User: The target is an AlpA family phage regulatory protein from Burkholderiales.

Target sequence: MNIGMKPIYIDLPSVASVTSLSETTIQRLVRESQFPKPRQLSGNRVAWLVREVDEWSEARPISDLPPPMNTGARKKAA

Starting antibody Fv, numbered sequentially along each chain: VH: EVQLVQSGAEVKKPGSSVKVSCKASGGTFSSLRISWVRQAPGQGLEWMGVIYLYGDDTNYAQKFQGRVTITADESTSTAYMELSSLRSEDTAVYYCARRESRRSHFDYWGQGTLVTVSS VL: NFMLTQPHSVSESPGKTVTISCTRSSGNIGDNVVQWYQQRPGSAPTTVIYENKKRPSGVPDRFSGSIDSSSNSASLTISGLKTEDEADYYCQSFDASTTLGVFGGGTKLTVL

Expert: Every structure and outcome here is a computed prediction, with no experimental confirmation.

User: With tryptophan in place of heavy-chain Tyr54, does binding to the target go down?

Expert: No, predicted binding stays level. Neither the tyrosine nor the tryptophan makes a steady target contact from this CDR-H2 position, so the larger ring appears to add nothing. The starting design remains the current lead.

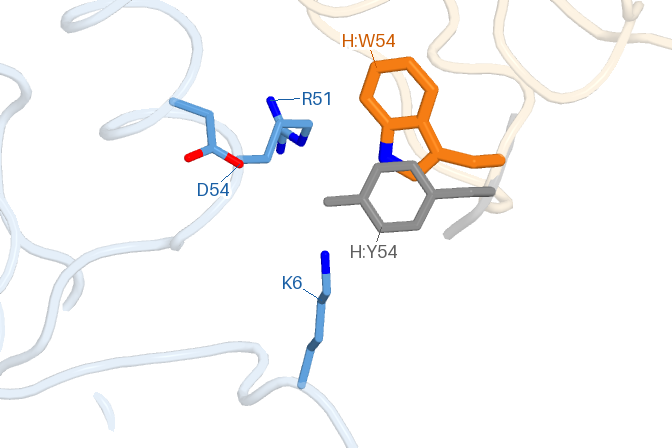
Tryptophan (orange) in place of heavy-chain Tyr54 (gray), with target Lys6, Arg51 and Asp54 in blue. Throughout, dashed lines are the polar contacts of just the one model drawn; the description keeps to bonds found in a majority of the models.

User: With phenylalanine in place of light-chain Ala96, how does the variant compare with the current lead?

Expert: It is predicted to bind worse. The alanine in CDR-L3 rests against target Gln34, whereas the variant cannot be placed on the target with confidence. A spot that suits a methyl group may lack room for an aromatic ring.

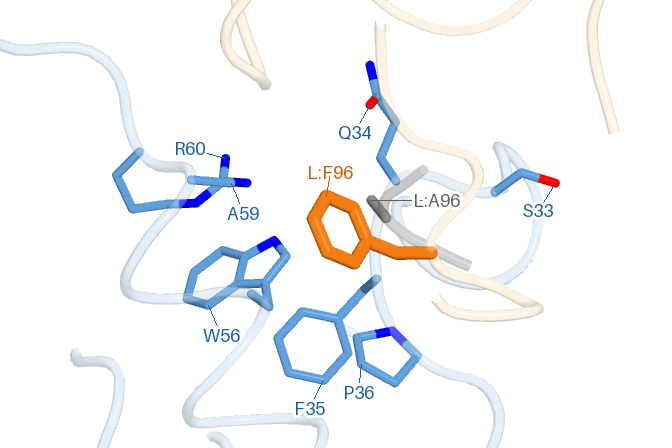
Phenylalanine in place of light-chain Ala96, with target residues including Ser33, Gln34 and Trp56.

User: If we put aspartate in place of heavy-chain Thr58, does the antibody hold on any differently?

Expert: Yes, its predicted hold is far weaker. This CDR-H2 threonine only grazes target Arg51, and with aspartate the binding arrangement becomes uncertain. So slight a contact does not explain so large a loss.

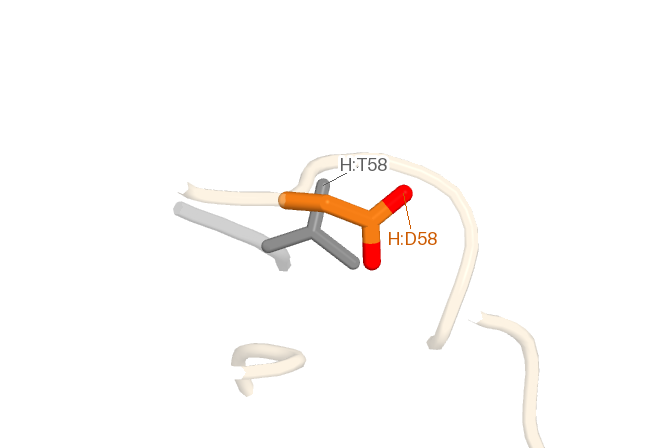
Aspartate in place of heavy-chain Thr58, overlaid on the current lead's pose, with no target residue near enough to draw.

User: Which way does glutamate in place of heavy-chain Tyr52 shift affinity?

Expert: Downward, with a large predicted drop. The CDR-H2 tyrosine lies against target Arg51 and Glu55 and hydrogen-bonds to the latter. No reliable pose emerges with glutamate. It probably suffers both from losing the ring and from bringing a negative charge near target Glu55.

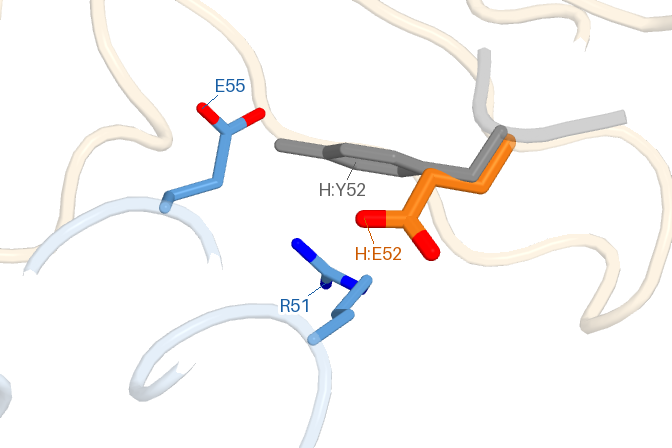
Glutamate in place of heavy-chain Tyr52, overlaid on the current lead's pose, with target Arg51 and Glu55.

User: Would aspartate in place of heavy-chain Tyr52 count as an affinity-maturing mutation?

Expert: No, it severely erodes predicted affinity, and again the complex is unsettled. The shorter acid is no better a substitute for the tyrosine's packing and hydrogen bond. The two results suggest that the trouble is the charge or the missing ring, even with the positive target Arg51 nearby.

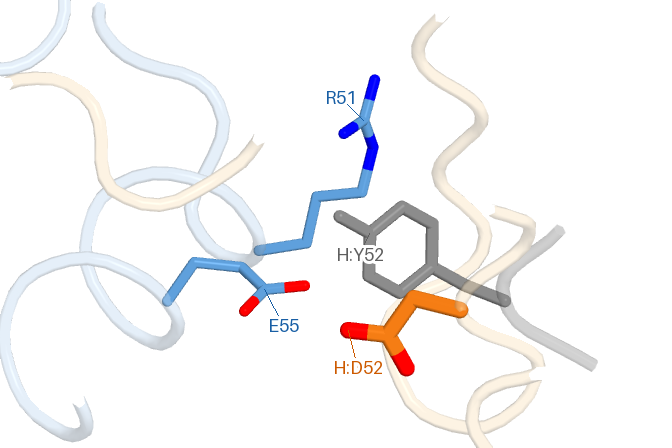
Aspartate in place of heavy-chain Tyr52, overlaid on the current lead's pose, with target Arg51 and Glu55.

User: Does tyrosine in place of light-chain Thr99 leave the target more firmly bound?

Expert: No, far less firmly, by prediction. The CDR-L3 threonine nestles among target Pro36, Glu52 and Glu55, while the tyrosine variant has no dependable placement. Its ring is plausibly too bulky for that space.

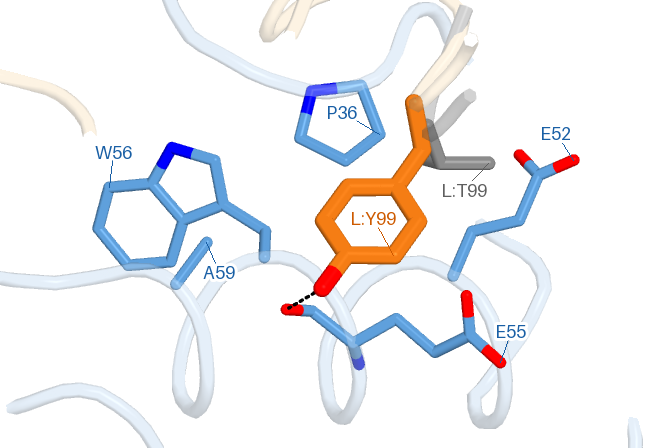
Tyrosine in place of light-chain Thr99, with target residues including Pro36, Glu52 and Glu55.

User: Does binding go down with lysine in place of heavy-chain Arg33?

Expert: No, predicted binding goes up instead, and this variant becomes the current lead. Both side chains form salt bridges from CDR-H1 to Glu55 and Glu58, which sit about a turn apart on a target helix. Positive charge suits that acidic patch, but the unchanged partners do not explain why lysine does better.

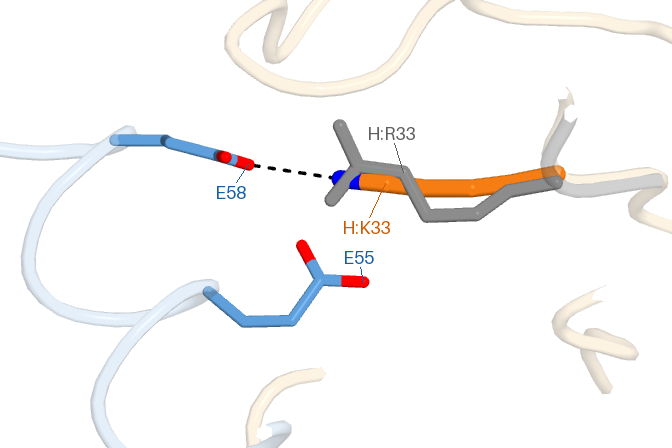
Lysine in place of heavy-chain Arg33, with target Glu55 and Glu58.

User: On this new background, how does aspartate in place of heavy-chain Thr58 compare with the current lead?

Expert: It is predicted to bind far worse, as before. The threonine merely brushes target Arg51, yet the variant again lacks a trustworthy pose. Threonine's branched side chain might help support the shape of CDR-H2, though the contacts cannot establish that.

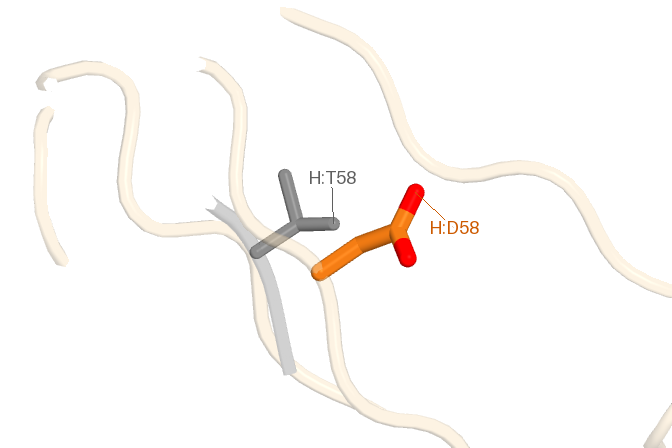
Aspartate in place of heavy-chain Thr58, with no target residue close enough to show.

User: If we swap in alanine in place of light-chain Val33, does the hold change?

Expert: Yes, the antibody is expected to lose much of its hold. The CDR-L1 valine fits against target Ala59 and Pro61, and its backbone hydrogen-bonds to that of Ala59. With alanine, the docking is uncertain. Alanine has the same backbone groups, so lost hydrophobic packing is the likelier cause.

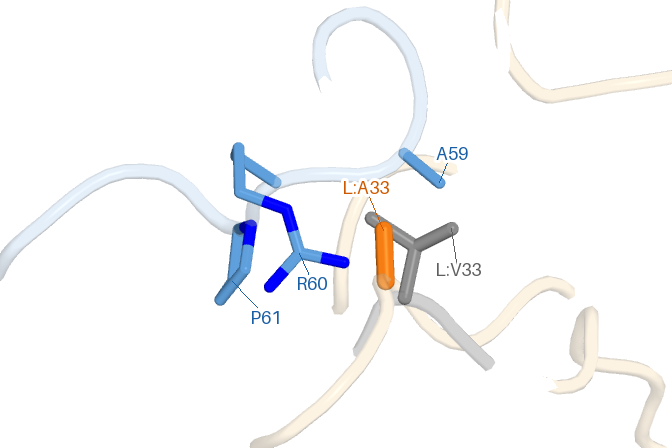
Alanine in place of light-chain Val33, with target Ala59, Arg60 and Pro61.

User: In which direction does lysine in place of heavy-chain Arg103 move affinity?

Expert: Neither; predicted affinity is about unchanged. Either residue at this CDR-H3 position only skims target Glu58. Elsewhere, heavy-chain Arg102 loses its backbone hydrogen bond to target Glu58, and light-chain Phe94 loses its packing against target Glu55 and Trp56. The contacts leave unclear why this costs so little. The current lead keeps its arginine.

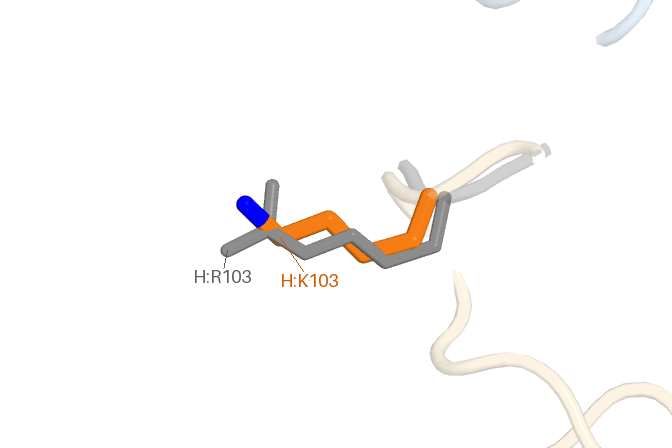
Lysine in place of heavy-chain Arg103, with no target residue near enough to draw.

User: Would leucine in place of light-chain Val33 mature affinity?

Expert: No, computed affinity erodes sharply. Where valine meets target Ala59 and Pro61, leucine yields no convincing bound arrangement. Since smaller and larger hydrophobic residues both fare badly, the position seems to need valine's particular size and branching.

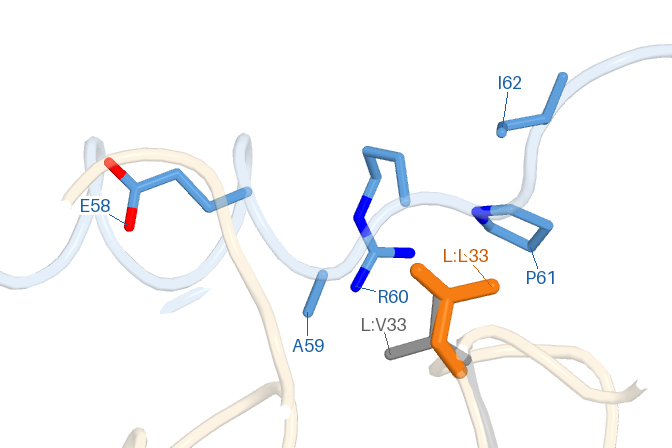
Leucine in place of light-chain Val33, with the target stretch from Glu58 to Ile62.

User: Is the target bound more firmly with tryptophan in place of light-chain Gly101?

Expert: Yes, more firmly in the prediction, and the mutation joins heavy-chain Lys33 in the current lead. The CDR-L3 glycine has no consistent target contact, but tryptophan reaches target Ala59. Its ring probably extends the nonpolar cover that light-chain Val33 and Phe94 give that small helix residue.

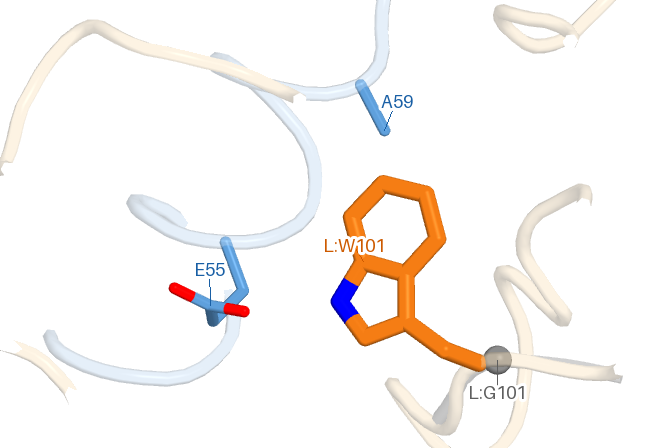
Tryptophan in place of light-chain Gly101, with target Glu55 and Ala59.

User: With arginine in place of heavy-chain Ser101, does binding fall?

Expert: No, modelled binding stays level, and the serine is kept. This CDR-H3 residue makes only glancing contact with target Glu58, while the arginine ends up near target Lys6, another positive charge. Repulsion there may offset any attraction to the acidic helix.

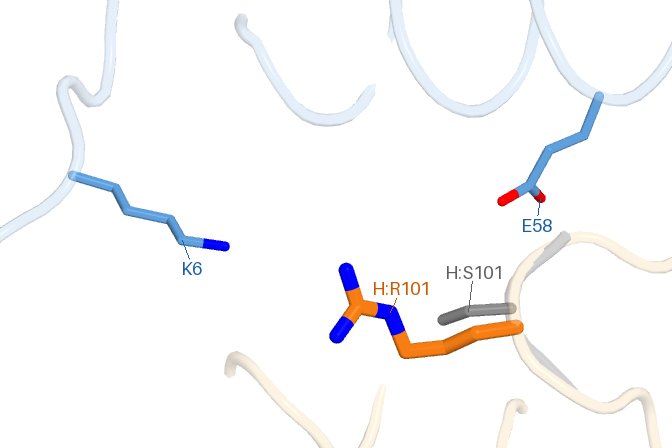
Arginine in place of heavy-chain Ser101, with target Lys6 and Glu58.

User: How does serine in place of heavy-chain Asp57 compare with the current lead?

Expert: It is predicted to bind comparably. The CDR-H2 aspartate lies against target Arg51 and forms a salt bridge with it. Serine keeps the packing and offers a hydrogen bond instead, which suggests that a neutral polar partner is enough here. The current lead retains aspartate.

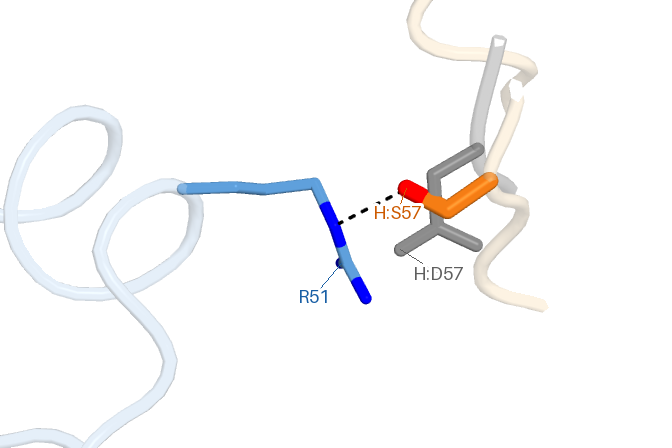
Serine in place of heavy-chain Asp57, with target Arg51.

User: Does the antibody hold on differently with histidine in place of light-chain Thr99?

Expert: Yes, its computed hold is much weaker. Histidine still touches target Pro36 and Glu52 and adds a hydrogen bond to Glu52, but it loses the threonine's packing against target Glu55. Together with the tyrosine result, this suggests that rings fit poorly where the compact threonine meets all three.

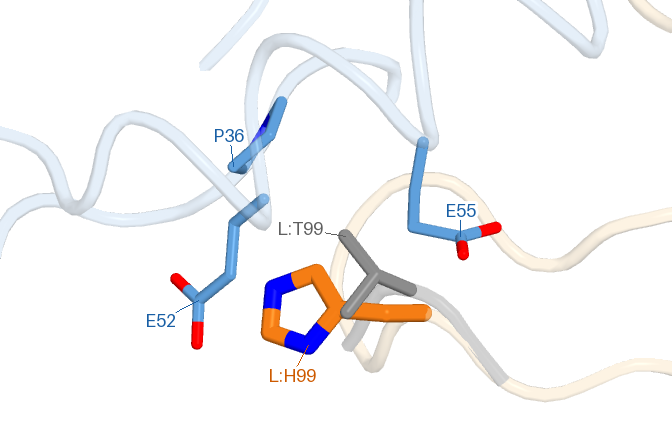
Histidine in place of light-chain Thr99, with target Pro36, Glu52 and Glu55.

User: Which way does affinity shift with tryptophan in place of heavy-chain Gly55?

Expert: Upward; affinity is predicted to rise, and this variant becomes the current lead. The CDR-H2 glycine has no lasting contact, whereas tryptophan spreads across target Lys6, Val50, Arg51 and Asp54. Neighbouring heavy-chain Tyr54 also gains a backbone hydrogen bond to target Lys6. The broad ring likely helps by covering the valine and the nonpolar parts of the charged side chains.

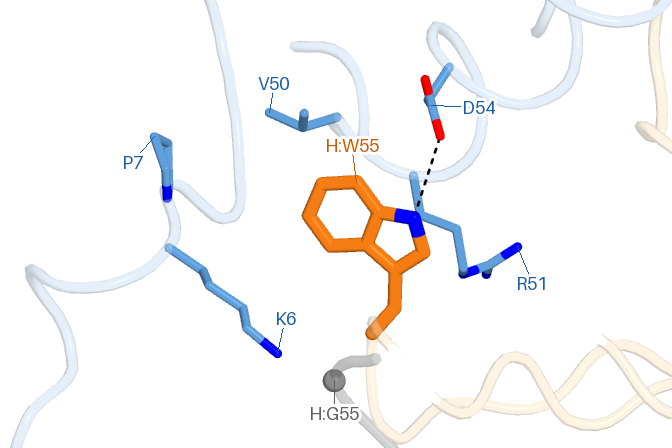
Tryptophan in place of heavy-chain Gly55, with target Lys6, Pro7, Val50, Arg51 and Asp54.

User: Which design ranks best overall?

Expert: The one combining lysine in place of heavy-chain Arg33, tryptophan in place of heavy-chain Gly55 and tryptophan in place of light-chain Gly101. It is predicted to bind far better than the starting design, and its interface is modelled with confidence.

Its sequence: VH: EVQLVQSGAEVKKPGSSVKVSCKASGGTFSSLKISWVRQAPGQGLEWMGVIYLYWDDTNYAQKFQGRVTITADESTSTAYMELSSLRSEDTAVYYCARRESRRSHFDYWGQGTLVTVSS VL: NFMLTQPHSVSESPGKTVTISCTRSSGNIGDNVVQWYQQRPGSAPTTVIYENKKRPSGVPDRFSGSIDSSSNSASLTISGLKTEDEADYYCQSFDASTTLWVFGGGTKLTVL

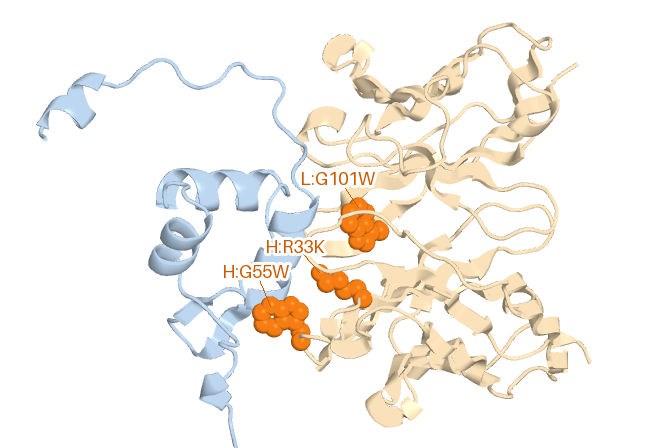
The whole final complex, with the target in pale blue, the antibody in pale orange and the side chains that differ from the start as orange spheres.

User: What does this target want from a binder?

Expert: The predictions favor positive charge facing target Glu55 and Glu58, supplied by heavy-chain Lys33 and Arg99. Around target Arg51 they favor aromatic packing from heavy-chain Tyr52 and Trp55, plus a polar partner at heavy-chain position 57, where aspartate and serine do about equally well.

They also favor hydrophobic cover over target Ala59 from light-chain Val33, Phe94 and Trp101, with compact residues at light-chain Ala96 and Thr99 against the target loop bearing Gln34 and Pro36. In the final model, light-chain Asp31 and Asn32 hydrogen-bond to target Arg60, and light-chain Lys53 forms a salt bridge with target Asp64, though no variant tests those positions.

The predictions argue against acids at heavy-chain positions 52 and 58, rings at light-chain positions 96 and 99, and either shrinking or enlarging light-chain Val33. They favor added bulk where a glycine gives way to a ring that reaches the target, with the closely fitted positions left as they are.